The target is a bacterial DNA-binding protein of the MmcQ/YjbR family, possibly just one domain of it, and the binder is a 126-residue nanobody.

Target sequence: MDGDQVRNWLRGQPGASETTPFGPDALVYKVGGKMFAVTPLDGSTVTLKCDPGWASVLRAQHSQITPGYHTNKRHWNTVRIDAALPSDLVLEMLEHSYTLVVDSLSRPARSRLRSSS

Starting nanobody: QVQLVESGGGLVQAGDSLRLSCAASGRPSRVDITGWFRQALGKEREFVAVITQMRGSTYYTDSVKGRFTISRDNAKNTVYLQMNSLKPEDTAVYYCARSFYYNSDDGDGLVAKYYWGQGTQVTVSS

A model of the two together, with the target as the first chain:
Amino acid sequence: MDGDQVRNWLRGQPGASETTPFGPDALVYKVGGKMFAVTPLDGSTVTLKCDPGWASVLRAQHSQITPGYHTNKRHWNTVRIDAALPSDLVLEMLEHSYTLVVDSLSRPARSRLRSSS
Amino acid sequence: QVQLVESGGGLVQAGDSLRLSCAASGRPSRVDITGWFRQALGKEREFVAVITQMRGSTYYTDSVKGRFTISRDNAKNTVYLQMNSLKPEDTAVYYCARSFYYNSDDGDGLVAKYYWGQGTQVTVSS
């Protein structure tokens, strides 16, 4: 997957919003008011929420996957988007992040997502 | 509370096979990660293999690649570790672990914690 494909996928998720709360250099994707992805404008990386055990395994096996930019957030990986990562791995990480955040929402908030789709 | 029960450990000879089972009492969510870890005497616990619930993707530590296979049976809520070509270096207590998630009061959203089984001993003699 390239940066445009990643961004299109993020925008396409039920209830997803795109904002620039940290200034113009980064796009932040939220669902139910909670962040599930951050990407620079050039699409060079994506920062995603991740199970910390899986995150540790992924970092050990892929140099493109590093800890998220916040050192105290064990649950975030930064993924370099290049041709060497399998597209199905990138897609699983995207789905995992979105699902983790949706599962963290209140029952009314989750119900609103299903109703609006 | 999820309970995890490992079984299938034992004493075997180098080159033998064993199959470990991890039976869980609760249904996994699609974001769960289940895995096998091991701890040899006097060493720290190390990652062996994990499987994702969402897509069934598998990951292995380098020393077991090609010899061990993790798999799941969702109907039985059970995860397996097939261990082939066992070596004395594989001697350890093998633990099953599953992630679960709860909302953090500190505003980070979902935070993972792990349920651990009691462990099953695998001993490989030369």

The site is mostly helical, taking in the target's Pro52 to Gln61 and Asp88 to Ser104, with Asp51 on an adjoining loop. Numbering is sequential along each chain rather than by an antibody scheme. All structures and binding outcomes here are computed, not measured.

We begin with L110D in CDR3. The binder's Leu110 rests against target Leu100, Asp103 and Ser104, and its backbone hydrogen-bonds to Lys49. With L110D in place, the target is predicted to be engaged less well than by the starting design, our reference. The aspartate forms a salt bridge with Lys49 and a backbone hydrogen bond to His75, but the leucine's packing is gone, and binder Tyr101 and Tyr114 lose their hydrogen bonds to target Asp51. The new charge pair probably cannot cover those losses.

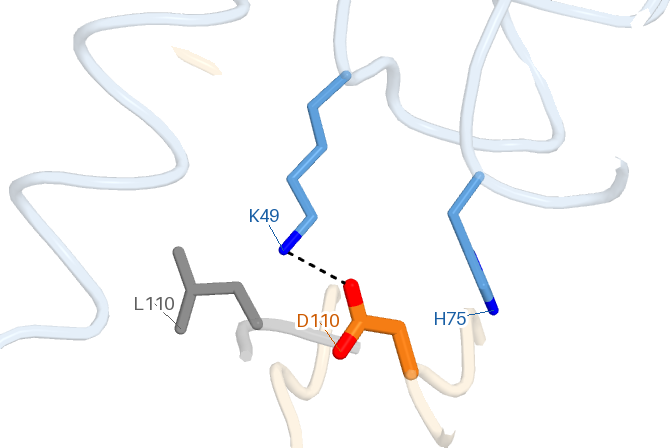
L110D with target Lys49 and His75, the old binder laid onto the new pose, showing the old side chain in gray, the new in orange and target residues in blue. Each close-up shows one of several predicted models, with close polar atoms joined by dashes; only those that persist from model to model count as bonds in the text.

R55I replaces a CDR2 arginine that lies along target Leu91 and Glu92 and makes a salt bridge with Glu95. What it produces is far weaker predicted binding, and the mutant cannot be placed with confidence. Isoleucine presumably lacks both the reach and the charge for this acidic helix face.

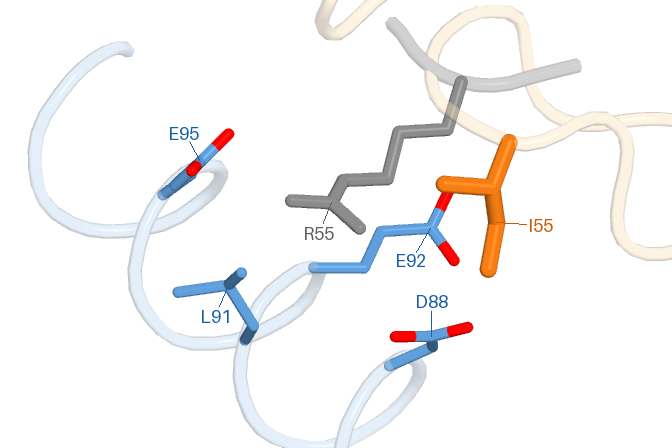
R55I with target Asp88, Leu91, Glu92 and Glu95.

L110F returns to the leucine resting on target Leu100, Asp103 and Ser104. Bearing this swap, the binder is expected to bind about as strongly as the reference, which stays. The ring keeps the Leu100 contact and leans on Lys49 and His75. Taken with the aspartate, this suggests the position wants a hydrophobic side chain, with some freedom of shape.

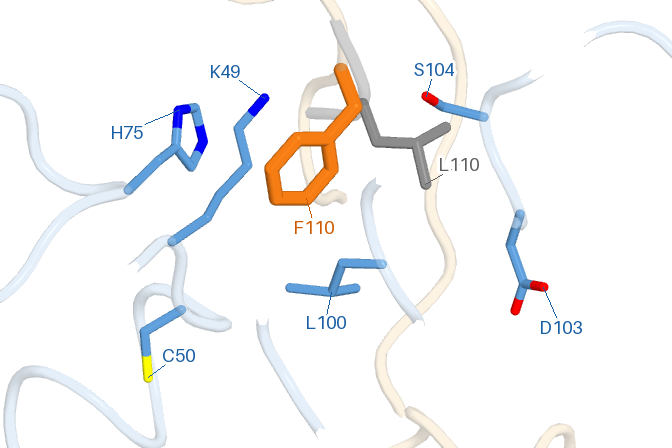
L110F with target Lys49, His75, Leu100, Asp103 and Ser104.

R30V+T52L changes CDR1's Arg30, which only grazes target Thr99, and CDR2's Thr52, which sits against Trp54 and Glu92 and hydrogen-bonds to the latter. The pair is predicted to be highly detrimental to binding, and no reliable pose emerges. Leucine cannot make threonine's hydrogen bond, a plausible cause, but this mutant cannot separate the two swaps.

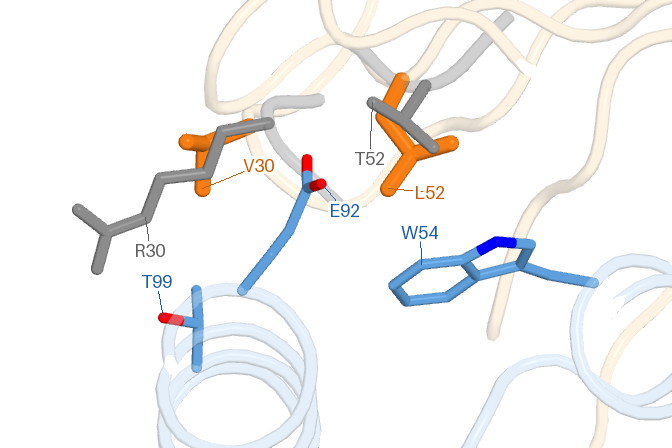
R30V+T52L with target Trp54, Glu92 and Thr99.

F100N+Y102E replaces two CDR3 aromatics, neither in steady contact with the target. With both in place, modelled engagement is better, and this mutant becomes the reference. The new residues make no steady contact either, so the interface does not explain the gain, and neither swap can be credited alone.

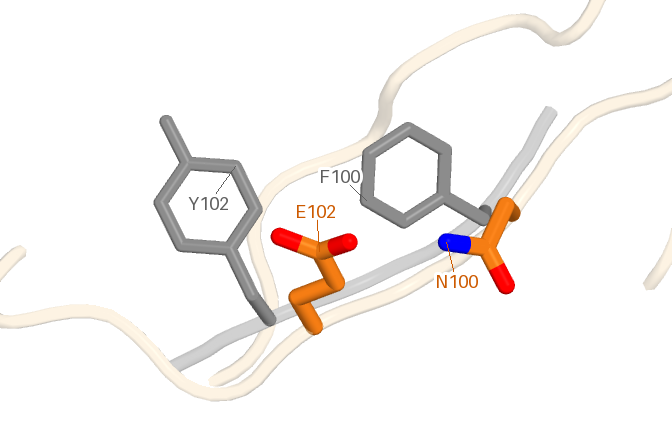
F100N+Y102E, with no target residue near enough to draw.

N103D alters a CDR3 asparagine that, in the new reference, just brushes the target's Asp103 and Ser104. The result is weaker predicted binding. The new aspartate only grazes Ser104, and its negative charge may be unwelcome so near the target's own Asp103.

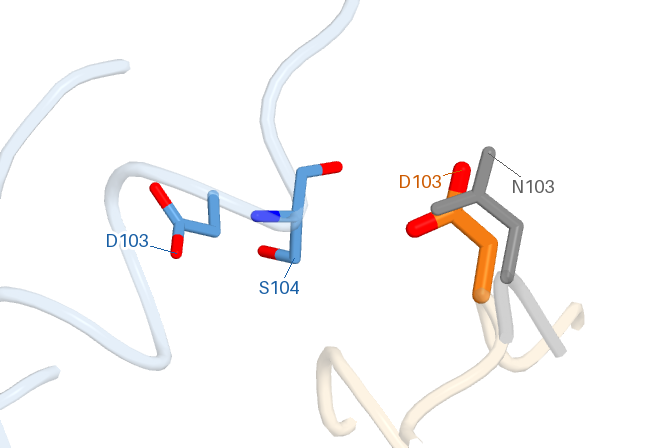
N103D with target Asp103 and Ser104.

T52F+D106V combines a swap at Thr52, the partner of target Trp54 and Glu92, with one at CDR3's Asp106, which has no steady contact. Bearing these, the binder is computed to bind far less strongly and has no trustworthy pose. A large ring without a hydroxyl seems a poor substitute for threonine, though D106V may contribute.

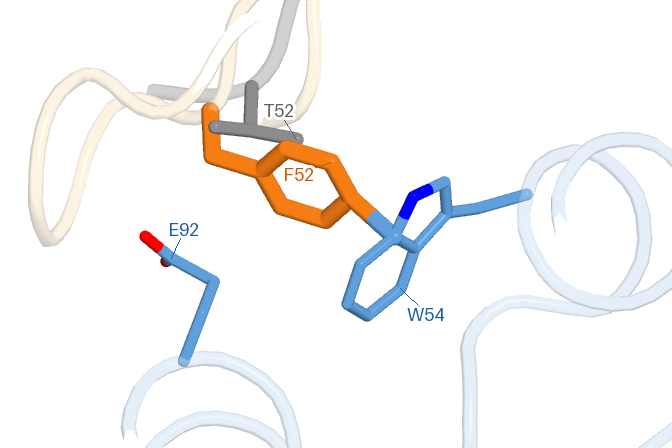
T52F with target Trp54 and Glu92.

S99F replaces a CDR3 serine that lightly touches target Asp51 in the reference. Applied to this binder, it is predicted to be very damaging, and the placement becomes uncertain. So light a contact is unlikely to account for that; more probably there is no room for a ring.

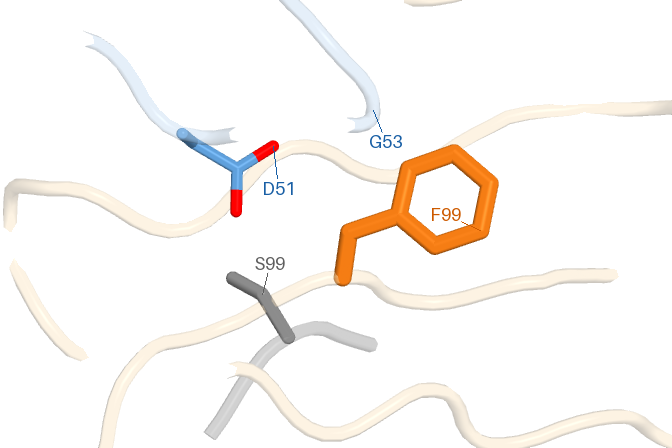
S99F with target Asp51 and Gly53.

M54K+D108T changes CDR2's Met54, which lies on target Glu95 and His96, and CDR3's Asp108, whose backbone hydrogen-bonds to Lys49. With these in place, predicted engagement is far worse. The lysine hardly reaches Glu95, the threonine holds no steady contact, and binder Arg55 loses its backbone hydrogen bond to Glu92. New contacts from binder Arg30 to target Asp103 and binder Tyr59 to target Leu89 do not compensate. Either swap could be responsible, although a lysine beside a glutamate clearly does not guarantee a salt bridge.

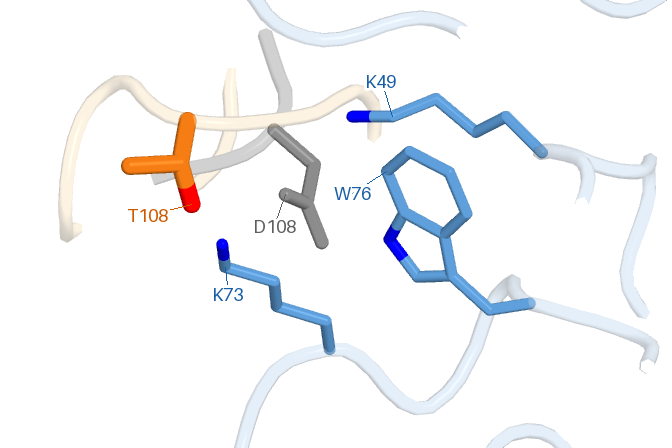
D108T with target Lys49, Lys73 and Trp76.

Y114K replaces a CDR3 tyrosine that hydrogen-bonds to target Asp51 and the backbone of Gly53. What it yields is weaker modelled binding. The lysine makes neither bond and merely skims Gly53. A rigid ring probably positions a hydrogen-bonding group here better than a flexible chain does, even a positively charged one.

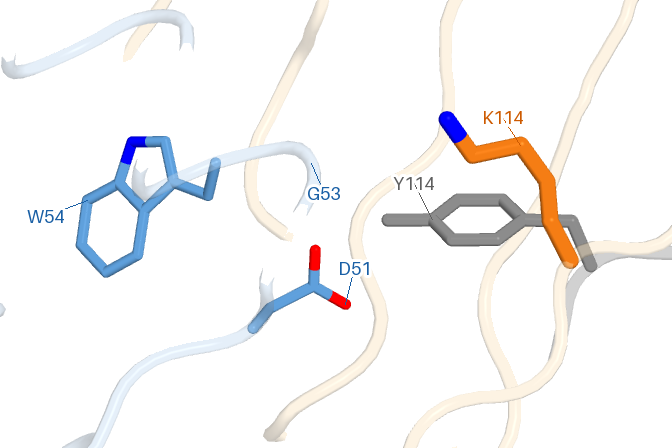
Y114K with target Asp51, Gly53 and Trp54.

R30N changes the CDR1 arginine alone, which has no steady target contact in the reference. Bearing it, the binder is expected to bind less strongly. Asparagine makes no steady contact either, so the cause is unclear, though losing a positive charge near an acidic surface could matter.

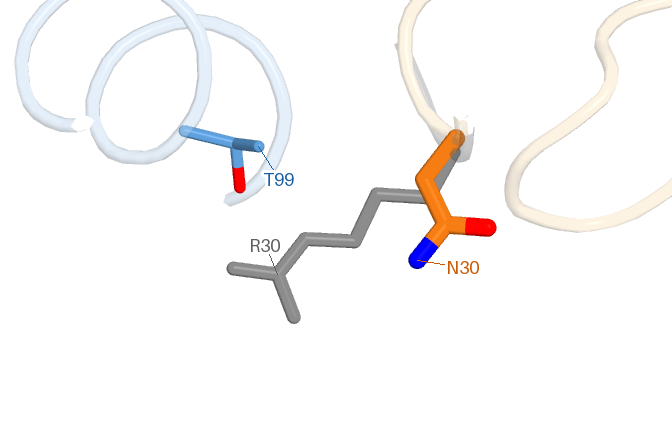
R30N with target Thr99.

T52N is a single swap of the threonine that meets target Trp54 and Glu92. It is predicted to be severely detrimental, with no dependable pose. Asparagine can donate hydrogen bonds, so polarity alone appears insufficient. Together with the leucine and phenylalanine mutants, this points to a need for threonine's compact shape and well-placed hydroxyl.

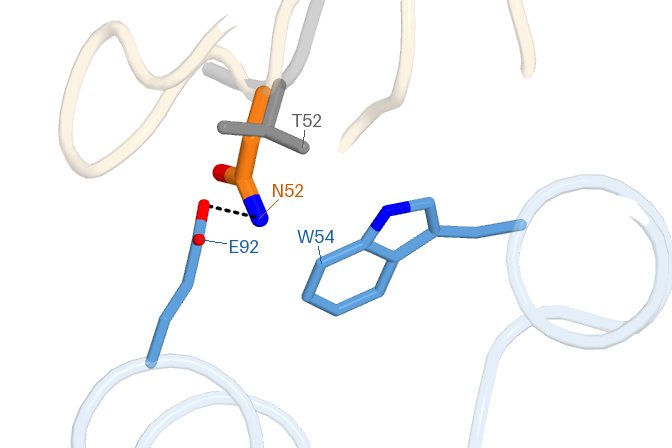
T52N with target Trp54 and Glu92.

S99G removes the serine side chain that lightly touches target Asp51. With it in place, computed engagement is worse than the reference's. Glycine still just touches Asp51, but has no hydroxyl and may loosen the base of CDR3. Since phenylalanine fares much worse, the position seems to want a small side chain, ideally a polar one.

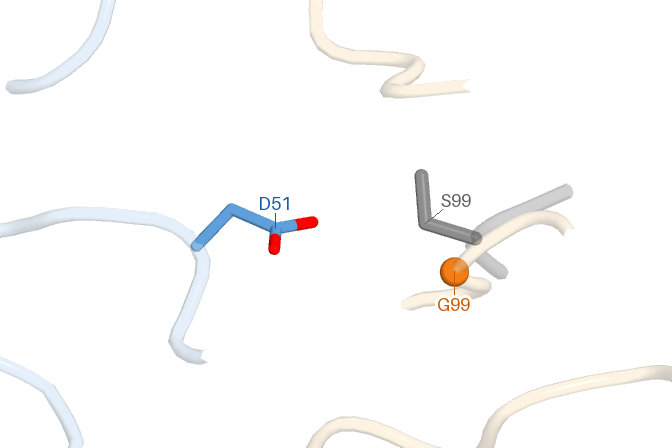
S99G with target Asp51.

N103K revisits the asparagine brushing the target's Asp103 and Ser104. What it produces is tighter predicted binding, and this mutant becomes the reference. The lysine has no steady contact. A longer-range attraction to the target's Asp103 would fit both this gain and the loss with aspartate, but remains an inference.

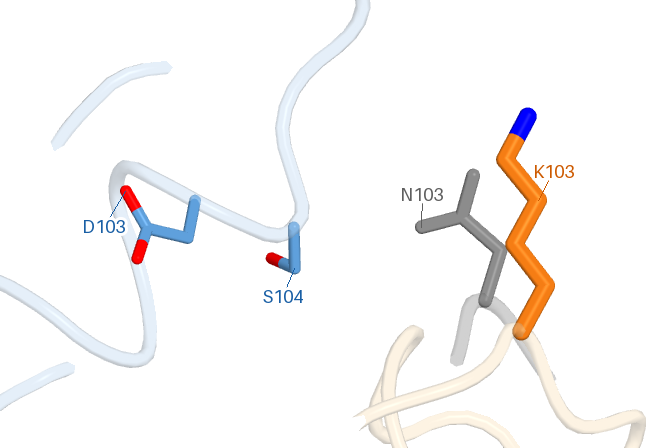
N103K with target Asp103 and Ser104.

D32S replaces a CDR1 aspartate with no steady target contact. Bearing it, the binder is predicted to bind more strongly, and the swap is kept. The serine has no steady contact either, but binder Arg30 now lies on target Thr99 and forms a salt bridge with Asp103, while binder Val50 meets target Val57. Removing the nearby negative charge may free the arginine to reach the target.

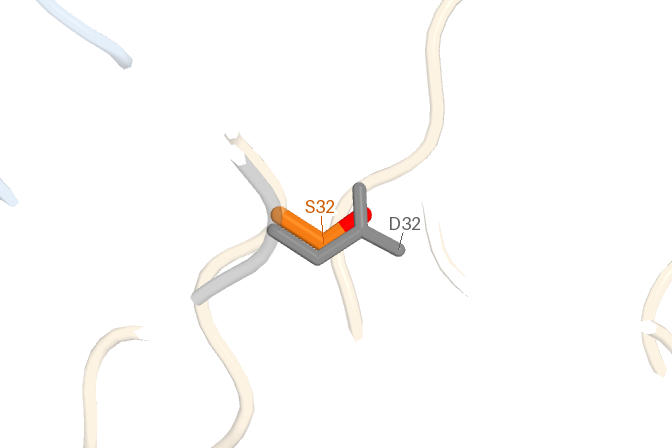
D32S, with no target residue near enough to draw.

The best design is therefore D32S+F100N+Y102E+N103K, with a confidently modelled interface and far better predicted binding than the start.

Final nanobody: QVQLVESGGGLVQAGDSLRLSCAASGRPSRVSITGWFRQALGKEREFVAVITQMRGSTYYTDSVKGRFTISRDNAKNTVYLQMNSLKPEDTAVYYCARSNYEKSDDGDGLVAKYYWGQGTQVTVSS

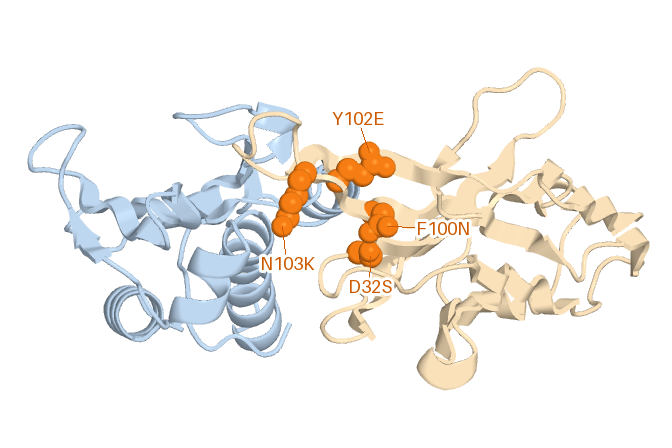
The whole final complex, target in pale blue and binder in pale orange, with side chains that differ from the start as orange spheres.

The predictions favor keeping the core contacts and adjusting their surroundings. In CDR2, that means Thr52 against target Trp54 and Glu92, and the long, positive Arg55 reaching Glu95. In CDR3, it means a small polar Ser99 and Tyr114 at target Asp51, with leucine or phenylalanine at binder position 110. The binder's Val31, Ile33, Phe47, Ser57, Tyr59 and Tyr101 also carry the modelled interface but are untested, while Met54 and Asp108 are tested only together.

At the edges, the predictions favor binder Arg30, Ser32 and Lys103, although that lysine ends up near the like charge of target Arg110. They also favor Asn100 with Glu102, so there is no simple rule of adding positive charge. They argue against bulk or glycine at binder position 99, aspartate at 103 or 110, replacing Thr52 or Arg55, and trading established packing or hydrogen bonds for a possible salt bridge.